The target was an HTH marR-type domain-containing protein.

Target sequence: MESRDDLLKLENQLCFALVTAARNVVSIYRPVLDPLGLTHPQYLVMLALWEQSPRSLGELADELAMEPATLSPLVKRLEAQGRVSRTRRADDERVLDIALTADGMSLRARALEVPGQIMARVGMDAAQLAALRDGLAPFAGRRPD

Starting minibinder sequence: SAEESLKQALRELRERIRFLKEKLRKSSDPEERKRIRKMIRMTQRVIQVVFMLLYQFFGFLSH

All structures and binding changes were computed rather than measured, and reflect how a structure prediction model rated each variant's interface.

The first design carried the replacement Gln48Val in the binder's second helix, where the glutamine had hydrogen-bonded to the backbone of target residues Leu64 and Ala65. The change was predicted to diminish binding, and the starting sequence was kept. The variant could not be placed reliably on the target, so any explanation had to come from the earlier structure. Valine is shorter than glutamine and has no side-chain amide, and it probably left that stretch of target backbone without a polar partner.

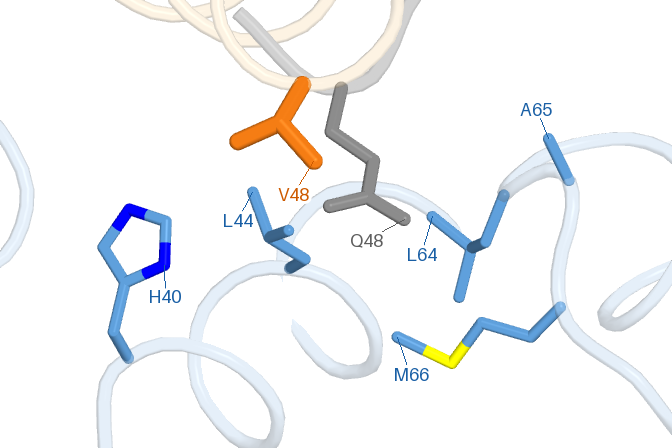
Binder replacement Gln48Val, with the old side chain in gray, the new one in orange, and target residues His40, Leu44, Leu64, Ala65 and Met66 in blue. These views use one predicted model apiece and draw its polar contacts as dashes; the discussion ignores those that don't recur across predictions.

The second design combined Ile17Leu in the first helix with Phe51Leu in the second. Binder Ile17 had made no consistent contact, whereas Phe51 had lain against the target's Leu44, Leu47, Ala48, Glu63 and Leu64. Computed binding went up, and both replacements were carried forward. Leu17 only grazed target Ala65, and Leu51 kept just the contact with target Leu64. The binder also shifted, bringing its Ser5 against target Arg133 and taking its Val50 away from target Leu136. A smaller hydrophobic residue at position 51 may have let the helix settle more favorably, although neither replacement was tested alone.

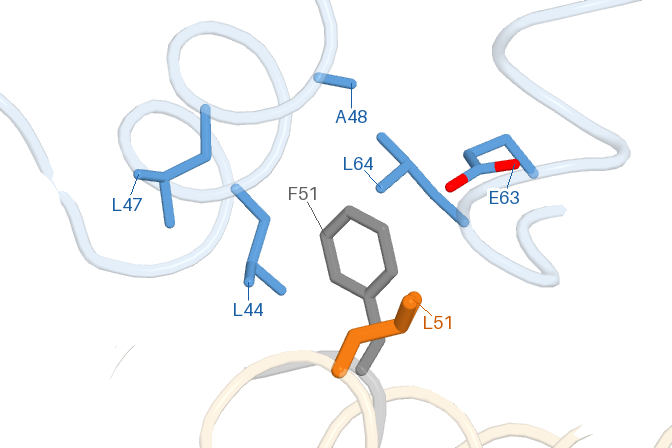
Binder replacement Phe51Leu beside target Leu44, Leu47, Ala48, Glu63 and Leu64.

Glu12Ser and Gln44Ile were then made together. In the best design so far, Glu12 of the first helix had rested against target Gly141, while Gln44 of the second had touched target Ala65 and hydrogen-bonded to target Glu67. The pair was predicted to be strongly deleterious and was dropped. No dependable model of the complex emerged. Isoleucine could not have reproduced the glutamine's hydrogen bond, which offered a plausible cause, but shortening the side chain at position 12 might also have contributed.

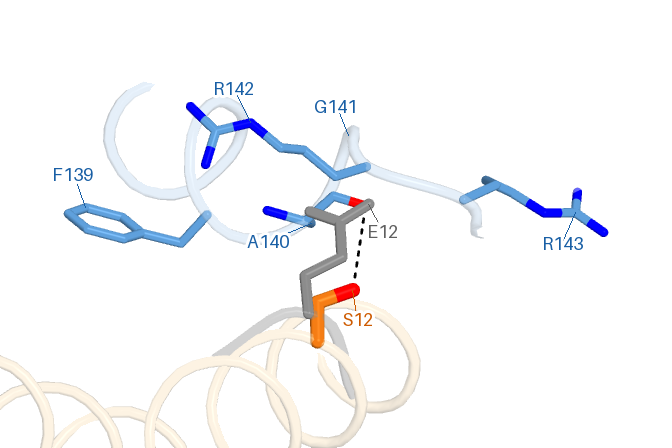
Binder replacement Glu12Ser with the target segment from Phe139 to Arg143.

The next design changed only binder position 44, with Gln44Trp replacing the glutamine that had met target Ala65 and Glu67. It was predicted to bind far worse than the best design so far, and glutamine stayed. The variant's position on the target was uncertain. Tryptophan can donate a hydrogen bond, but from a large, rigid ring system with a very different reach. Taken with the isoleucine variant, the result suggested that this target loop suited a slender, flexible polar side chain better than hydrophobic bulk.

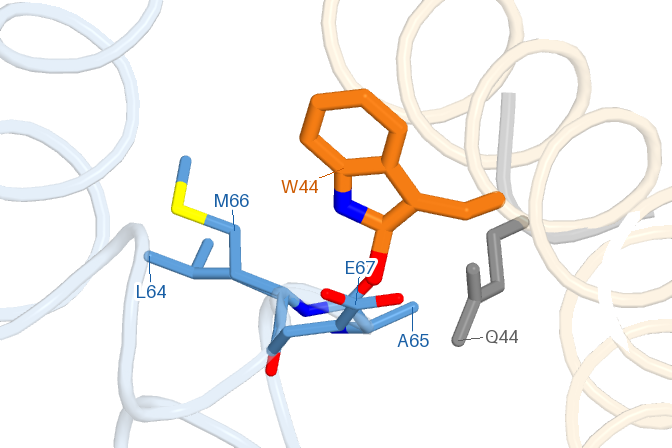
Binder replacement Gln44Trp near target Leu64, Ala65, Met66 and Glu67.

Two methionines of the binder's second helix were exchanged in the design bearing Met42Leu and Met52Gln. Met42 had contacted target Cys15 and Phe16, and Met52 had lain against target Tyr29 and His40. Computed binding went down, so both methionines were retained. The model gave no trustworthy arrangement in which to inspect the new residues. Glutamine is about as long as methionine, but its amide is costly to remove from water and may have been a poor match for the aromatic surface near position 52. The leucine's share of the effect could not be separated out.

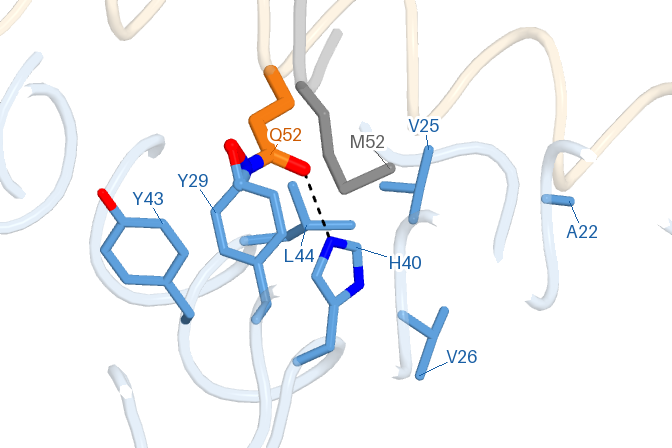
Binder replacement Met52Gln among target residues including Val26, Tyr29, His40 and Tyr43.

Phe57Arg altered the far end of the second helix, where the phenylalanine had touched target Met119 and Leu129. This replacement was predicted to be deleterious and was not kept. The arginine found no stable partner, and the binder moved. Its Tyr55 gained contact with target Ala48 and a hydrogen bond to target Glu63, and its Gln56 came against target Tyr29. However, Gln56 lost its hold on target Ile118 and the Pro115 backbone, and binder Ser5 left target Arg133. A charged group was probably ill suited to the nonpolar patch that the phenyl ring had covered.

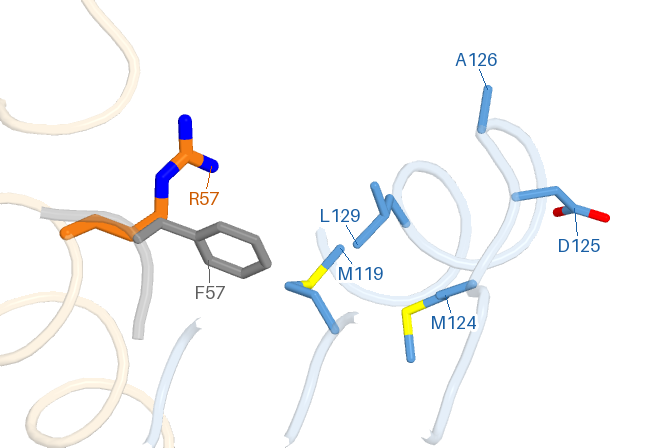
Binder replacement Phe57Arg with target Met119, Met124, Asp125, Ala126 and Leu129.

Another design placed two aromatic residues in the second helix, through Gln48Phe and Leu53Tyr. Binder Gln48 had touched target Leu44 while bonding to the backbone of Leu64 and Ala65, and binder Leu53 had lacked a regular partner. Computed binding went down sharply, and the design was set aside. No reliable binding geometry was obtained. The tyrosine's role remained unresolved, but phenylalanine shared a limitation with the valine tried earlier at position 48: neither side chain could hydrogen-bond to the target backbone.

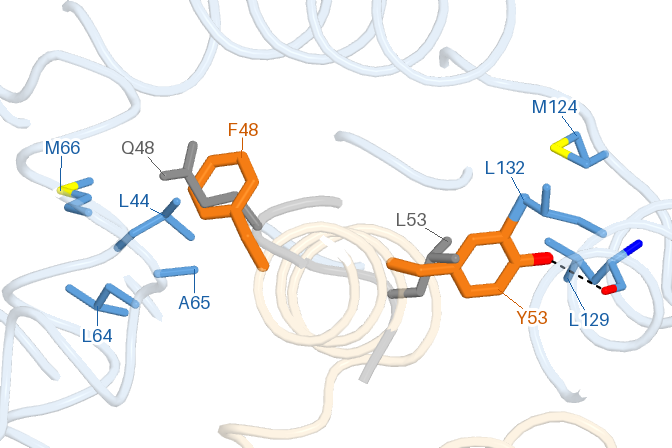
Binder replacements Gln48Phe and Leu53Tyr with target residues including Leu44, Leu64, Ala65, Leu129 and Leu132.

Arg16Trp, in the first helix, was paired with Phe60Thr, in the binder's C-terminal loop. Arg16 had lain against target Glu11 and formed a salt bridge with it, while Phe60 had made no lasting contact in the best design so far. Together the replacements were predicted to boost binding, and both were adopted. Trp16 touched target Leu7. Thr60 settled against target Trp50 and Glu51, formed backbone hydrogen bonds with target Glu51 and Arg108, and also bonded to Arg108 through its side chain. As the binder shifted, its Arg14 bonded to the backbone of target Asp62 and its Tyr55 reached target Leu44 and Ala48. Binder Gln56 lost contact with target Pro115, and binder Arg45 no longer sat close to the similarly charged target Arg23. The small, polar threonine plausibly helped the loop to dock, but the gain could be assigned only to the pair.

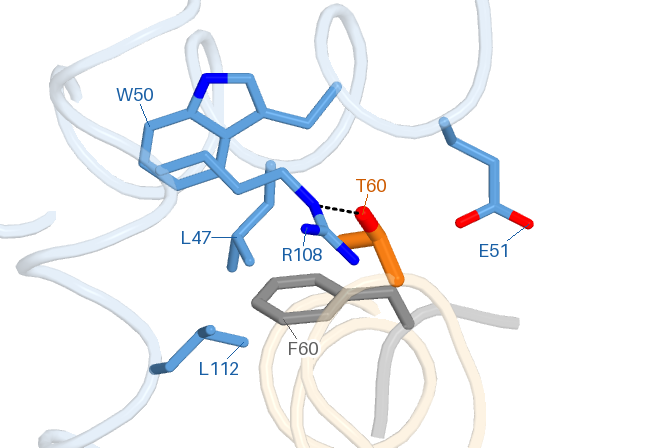
Binder replacement Phe60Thr beside target Leu47, Trp50, Glu51, Arg108 and Leu112.

Met52Trp replaced a second-helix methionine that by then lay against target Tyr29, Tyr43 and Leu47. The design was predicted to bind much worse, and methionine remained. The complex could not be modelled with confidence. A flexible, unbranched chain can adapt to the space between aromatic rings, whereas an indole may simply have been too large. Along with the earlier design containing glutamine here, this hinted at a site selective for both shape and nonpolar character.

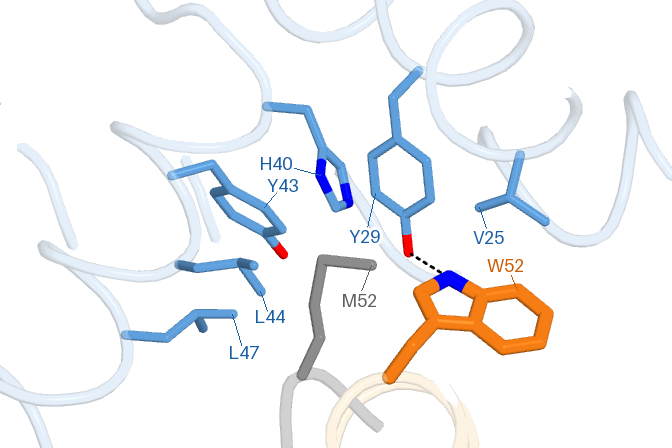
Binder replacement Met52Trp among target residues including Tyr29, His40, Tyr43 and Leu47.

Leu51Lys and Tyr55Leu changed neighboring turns of the second helix. Binder Leu51 had contacted target Leu64, and binder Tyr55 had spread across target Leu44, Leu47, Ala48 and Glu51 while hydrogen-bonding to Glu63. The combination was predicted to diminish binding greatly, and neither replacement was retained. With no credible placement for the variant, two explanations stayed open. Lysine brought a charge to a hydrophobic contact, and leucine lacked both the broad ring and the hydroxyl of tyrosine.

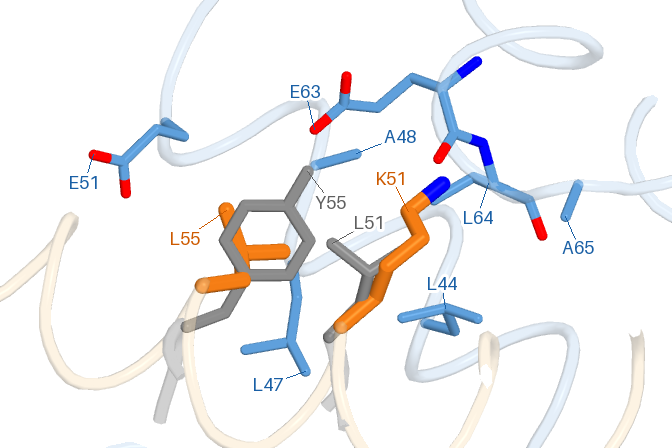
Binder replacements Tyr55Leu and Leu51Lys, laid onto the earlier design's pose, with target residues including Leu44, Leu47, Glu51, Glu63 and Leu64.

Arg45Glu reversed a charge on the second helix, at a position where the arginine had no persistent contact with the target. The replacement was predicted to be beneficial, and this became the best design so far. Glu45 formed a salt bridge with target Arg23, while binder Val46 gained contact with target Val19 and binder Gln56 returned to target Pro115. Because the replacement was made alone, the improvement could be credited to it. The likely reason was charge complementarity, since an acidic residue could pair with a target arginine that a basic one would tend to repel.

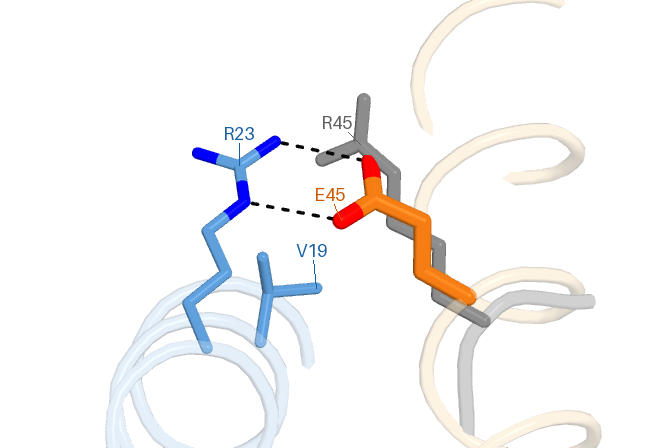
Binder replacement Arg45Glu with target Val19 and Arg23.

In the binder's terminal loop, Leu61Arg replaced a leucine that had nestled among target Tyr43, Leu47, Trp50, Ala111, Leu112 and Pro115. Computed binding went down, and the leucine was kept. Arg61 made no consistent contact, and the neighboring binder Thr60 lost both its contact with target Trp50 and its backbone hydrogen bond with target Arg108. The hydrophobic pocket apparently did not accommodate the charged side chain, and vacating it seemed to loosen the adjacent part of the loop.

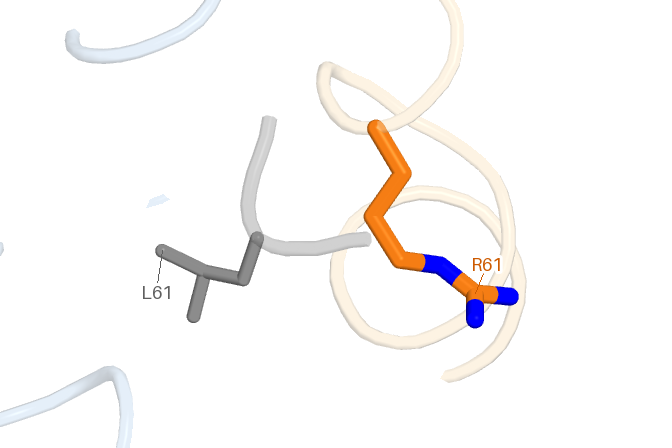
Binder replacement Leu61Arg, with the old binder laid onto the new pose and no target residue near enough to be drawn.

Arg14Tyr and Phe19Tyr were introduced together in the first helix. Binder Arg14 had engaged target Glu63 through a salt bridge and a hydrogen bond to its backbone, whereas binder Phe19 had no regular contact. This design was predicted to bind worse and went no further. Tyr14 preserved the bond to the Glu63 backbone but could not form the salt bridge, and Tyr19 remained without a partner. Loss of the charge pair was the most evident explanation, though it was not tested in isolation.

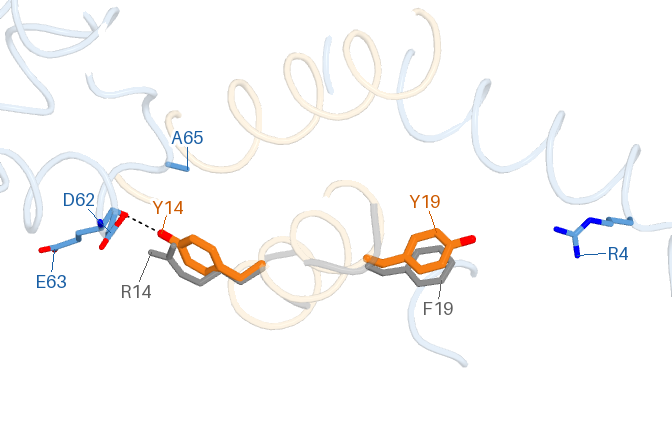
Binder replacements Arg14Tyr and Phe19Tyr with target Arg4, Asp62, Glu63 and Ala65.

Met42Ala shortened a second-helix side chain that had lain across target Cys15, Phe16 and Val19. The replacement was predicted to be roughly neutral, and the best design so far kept its methionine. Ala42 merely brushed target Val19, so the lost contacts apparently contributed little overall. That tolerance also made position 52 the likelier source of the decline in the earlier Met42Leu and Met52Gln design, without proving it.

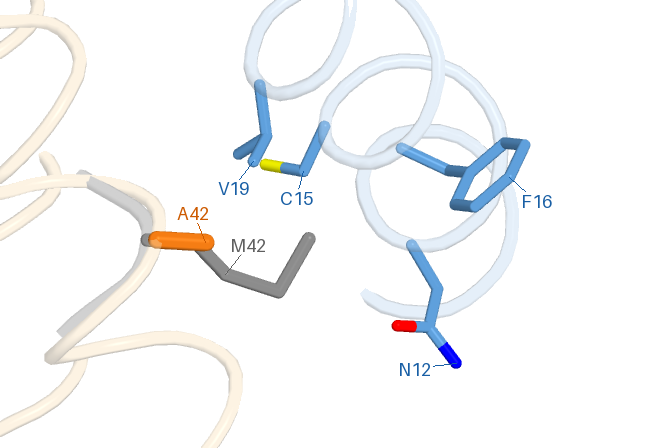
Binder replacement Met42Ala near target Asn12, Cys15, Phe16 and Val19.

One helical turn earlier, Met39Ser replaced a methionine that had only lightly touched target Asn12. Computed binding was essentially unchanged, and the replacement was not carried forward. Ser39 formed a hydrogen bond with the same asparagine. Such a bond may do little more than replace those that both groups would otherwise make with water, which could explain why it brought no clear gain.

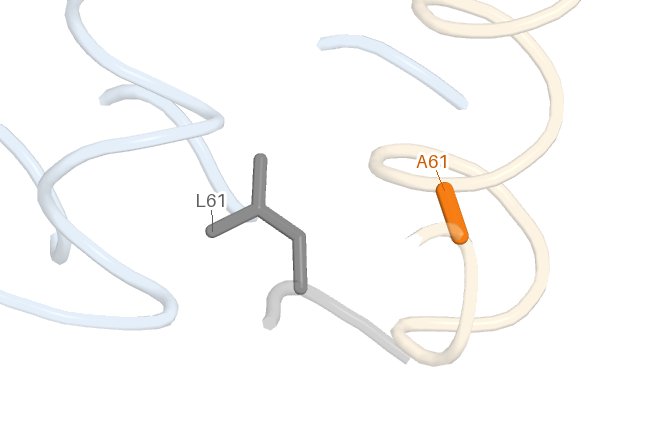
Binder replacement Met39Ser near target Leu8, Glu11 and Asn12.

Val46Ala and Leu61Ala trimmed one side chain in the second helix and another in the terminal loop. Binder Val46 had contacted target Leu18 and Val19, and binder Leu61 had occupied the target pocket that included Tyr43, Trp50 and Leu112. The pair was predicted to be highly deleterious, and both original residues stayed. Ala46 still reached target Leu18, but Ala61 only skimmed target Glu51. Binder Thr60 again parted from target Trp50 and lost its backbone hydrogen bonds with target Glu51 and Arg108. The resemblance to Leu61Arg suggested that the leucine anchored the loop, although the smaller residue at position 46 may have added to the loss.

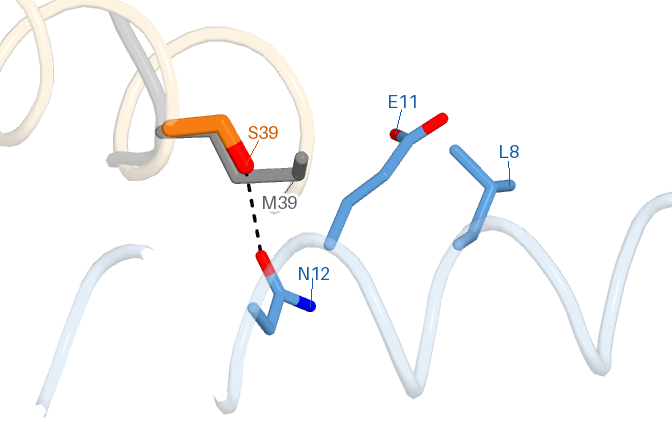
Binder replacement Leu61Ala, with the old binder superimposed on the new pose and no target residue within drawing range.

Thr60Tyr put an aromatic ring in the terminal loop, where threonine had touched target Leu47 and Trp50 and hydrogen-bonded with target Glu51 and Arg108. It was predicted to diminish binding, and threonine was retained. Tyr60 rested against target Glu51 with none of those hydrogen bonds. Elsewhere, binder Lys21 gained a salt bridge to target Glu67, binder Met52 traded target Tyr43 for His40, and binder Trp16 and Met42 lost contact with target Phe139 and Phe16, respectively. Like the earlier phenylalanine, tyrosine may have been too bulky for the close approach that threonine allowed.

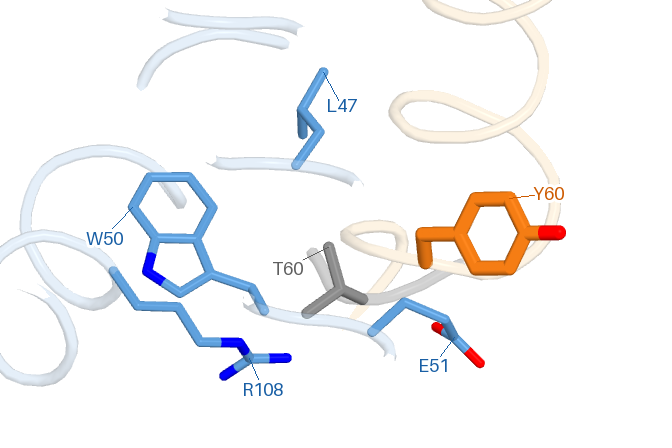
Binder replacement Thr60Tyr beside target Leu47, Trp50, Glu51 and Arg108.

The best design overall carried Arg16Trp, Ile17Leu, Arg45Glu, Phe51Leu and Phe60Thr. It was predicted to bind far better than the starting design, and its interface was modelled with confidence.

Final minibinder sequence: SAEESLKQALRELREWLRFLKEKLRKSSDPEERKRIRKMIRMTQEVIQVVLMLLYQFFGTLSH

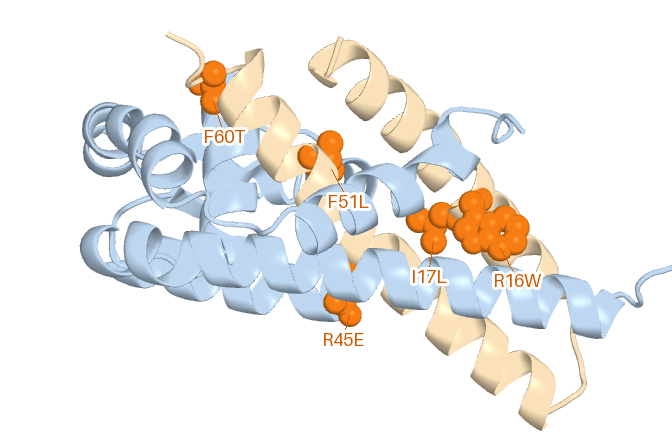
The whole final complex, with the target in pale blue, the binder in pale orange and the side chains that differ from the start as orange spheres.

Overall, the predictions favored a binder whose second helix and terminal loop carried most of the interface. Along the helix, they favored nonpolar Leu51 against target Leu64, flexible Met52 against target Tyr29 and Tyr43, aromatic Tyr55 across target Leu44 and Leu47, and hydrophobic Phe57 near target Met119. Glutamines at binder positions 44 and 48 supplied hydrogen bonds to the target segment from Leu64 to Glu67. In the loop, the preferred arrangement was a small hydrogen-bonding threonine at position 60 beside a pocket-filling leucine at 61. The favored charges were complementary, with binder Glu45 facing target Arg23 and binder Arg14 facing target Glu63. The evidence for binder positions 14, 51 and 55 came only from paired replacements, and positions 39 and 42 tolerated smaller side chains. The predictions argued against hydrophobic substitutes for the two glutamines, large rings at binder positions 52 and 60, and positive charges in the target's nonpolar patches, above all where the change left a hydrophobic pocket empty.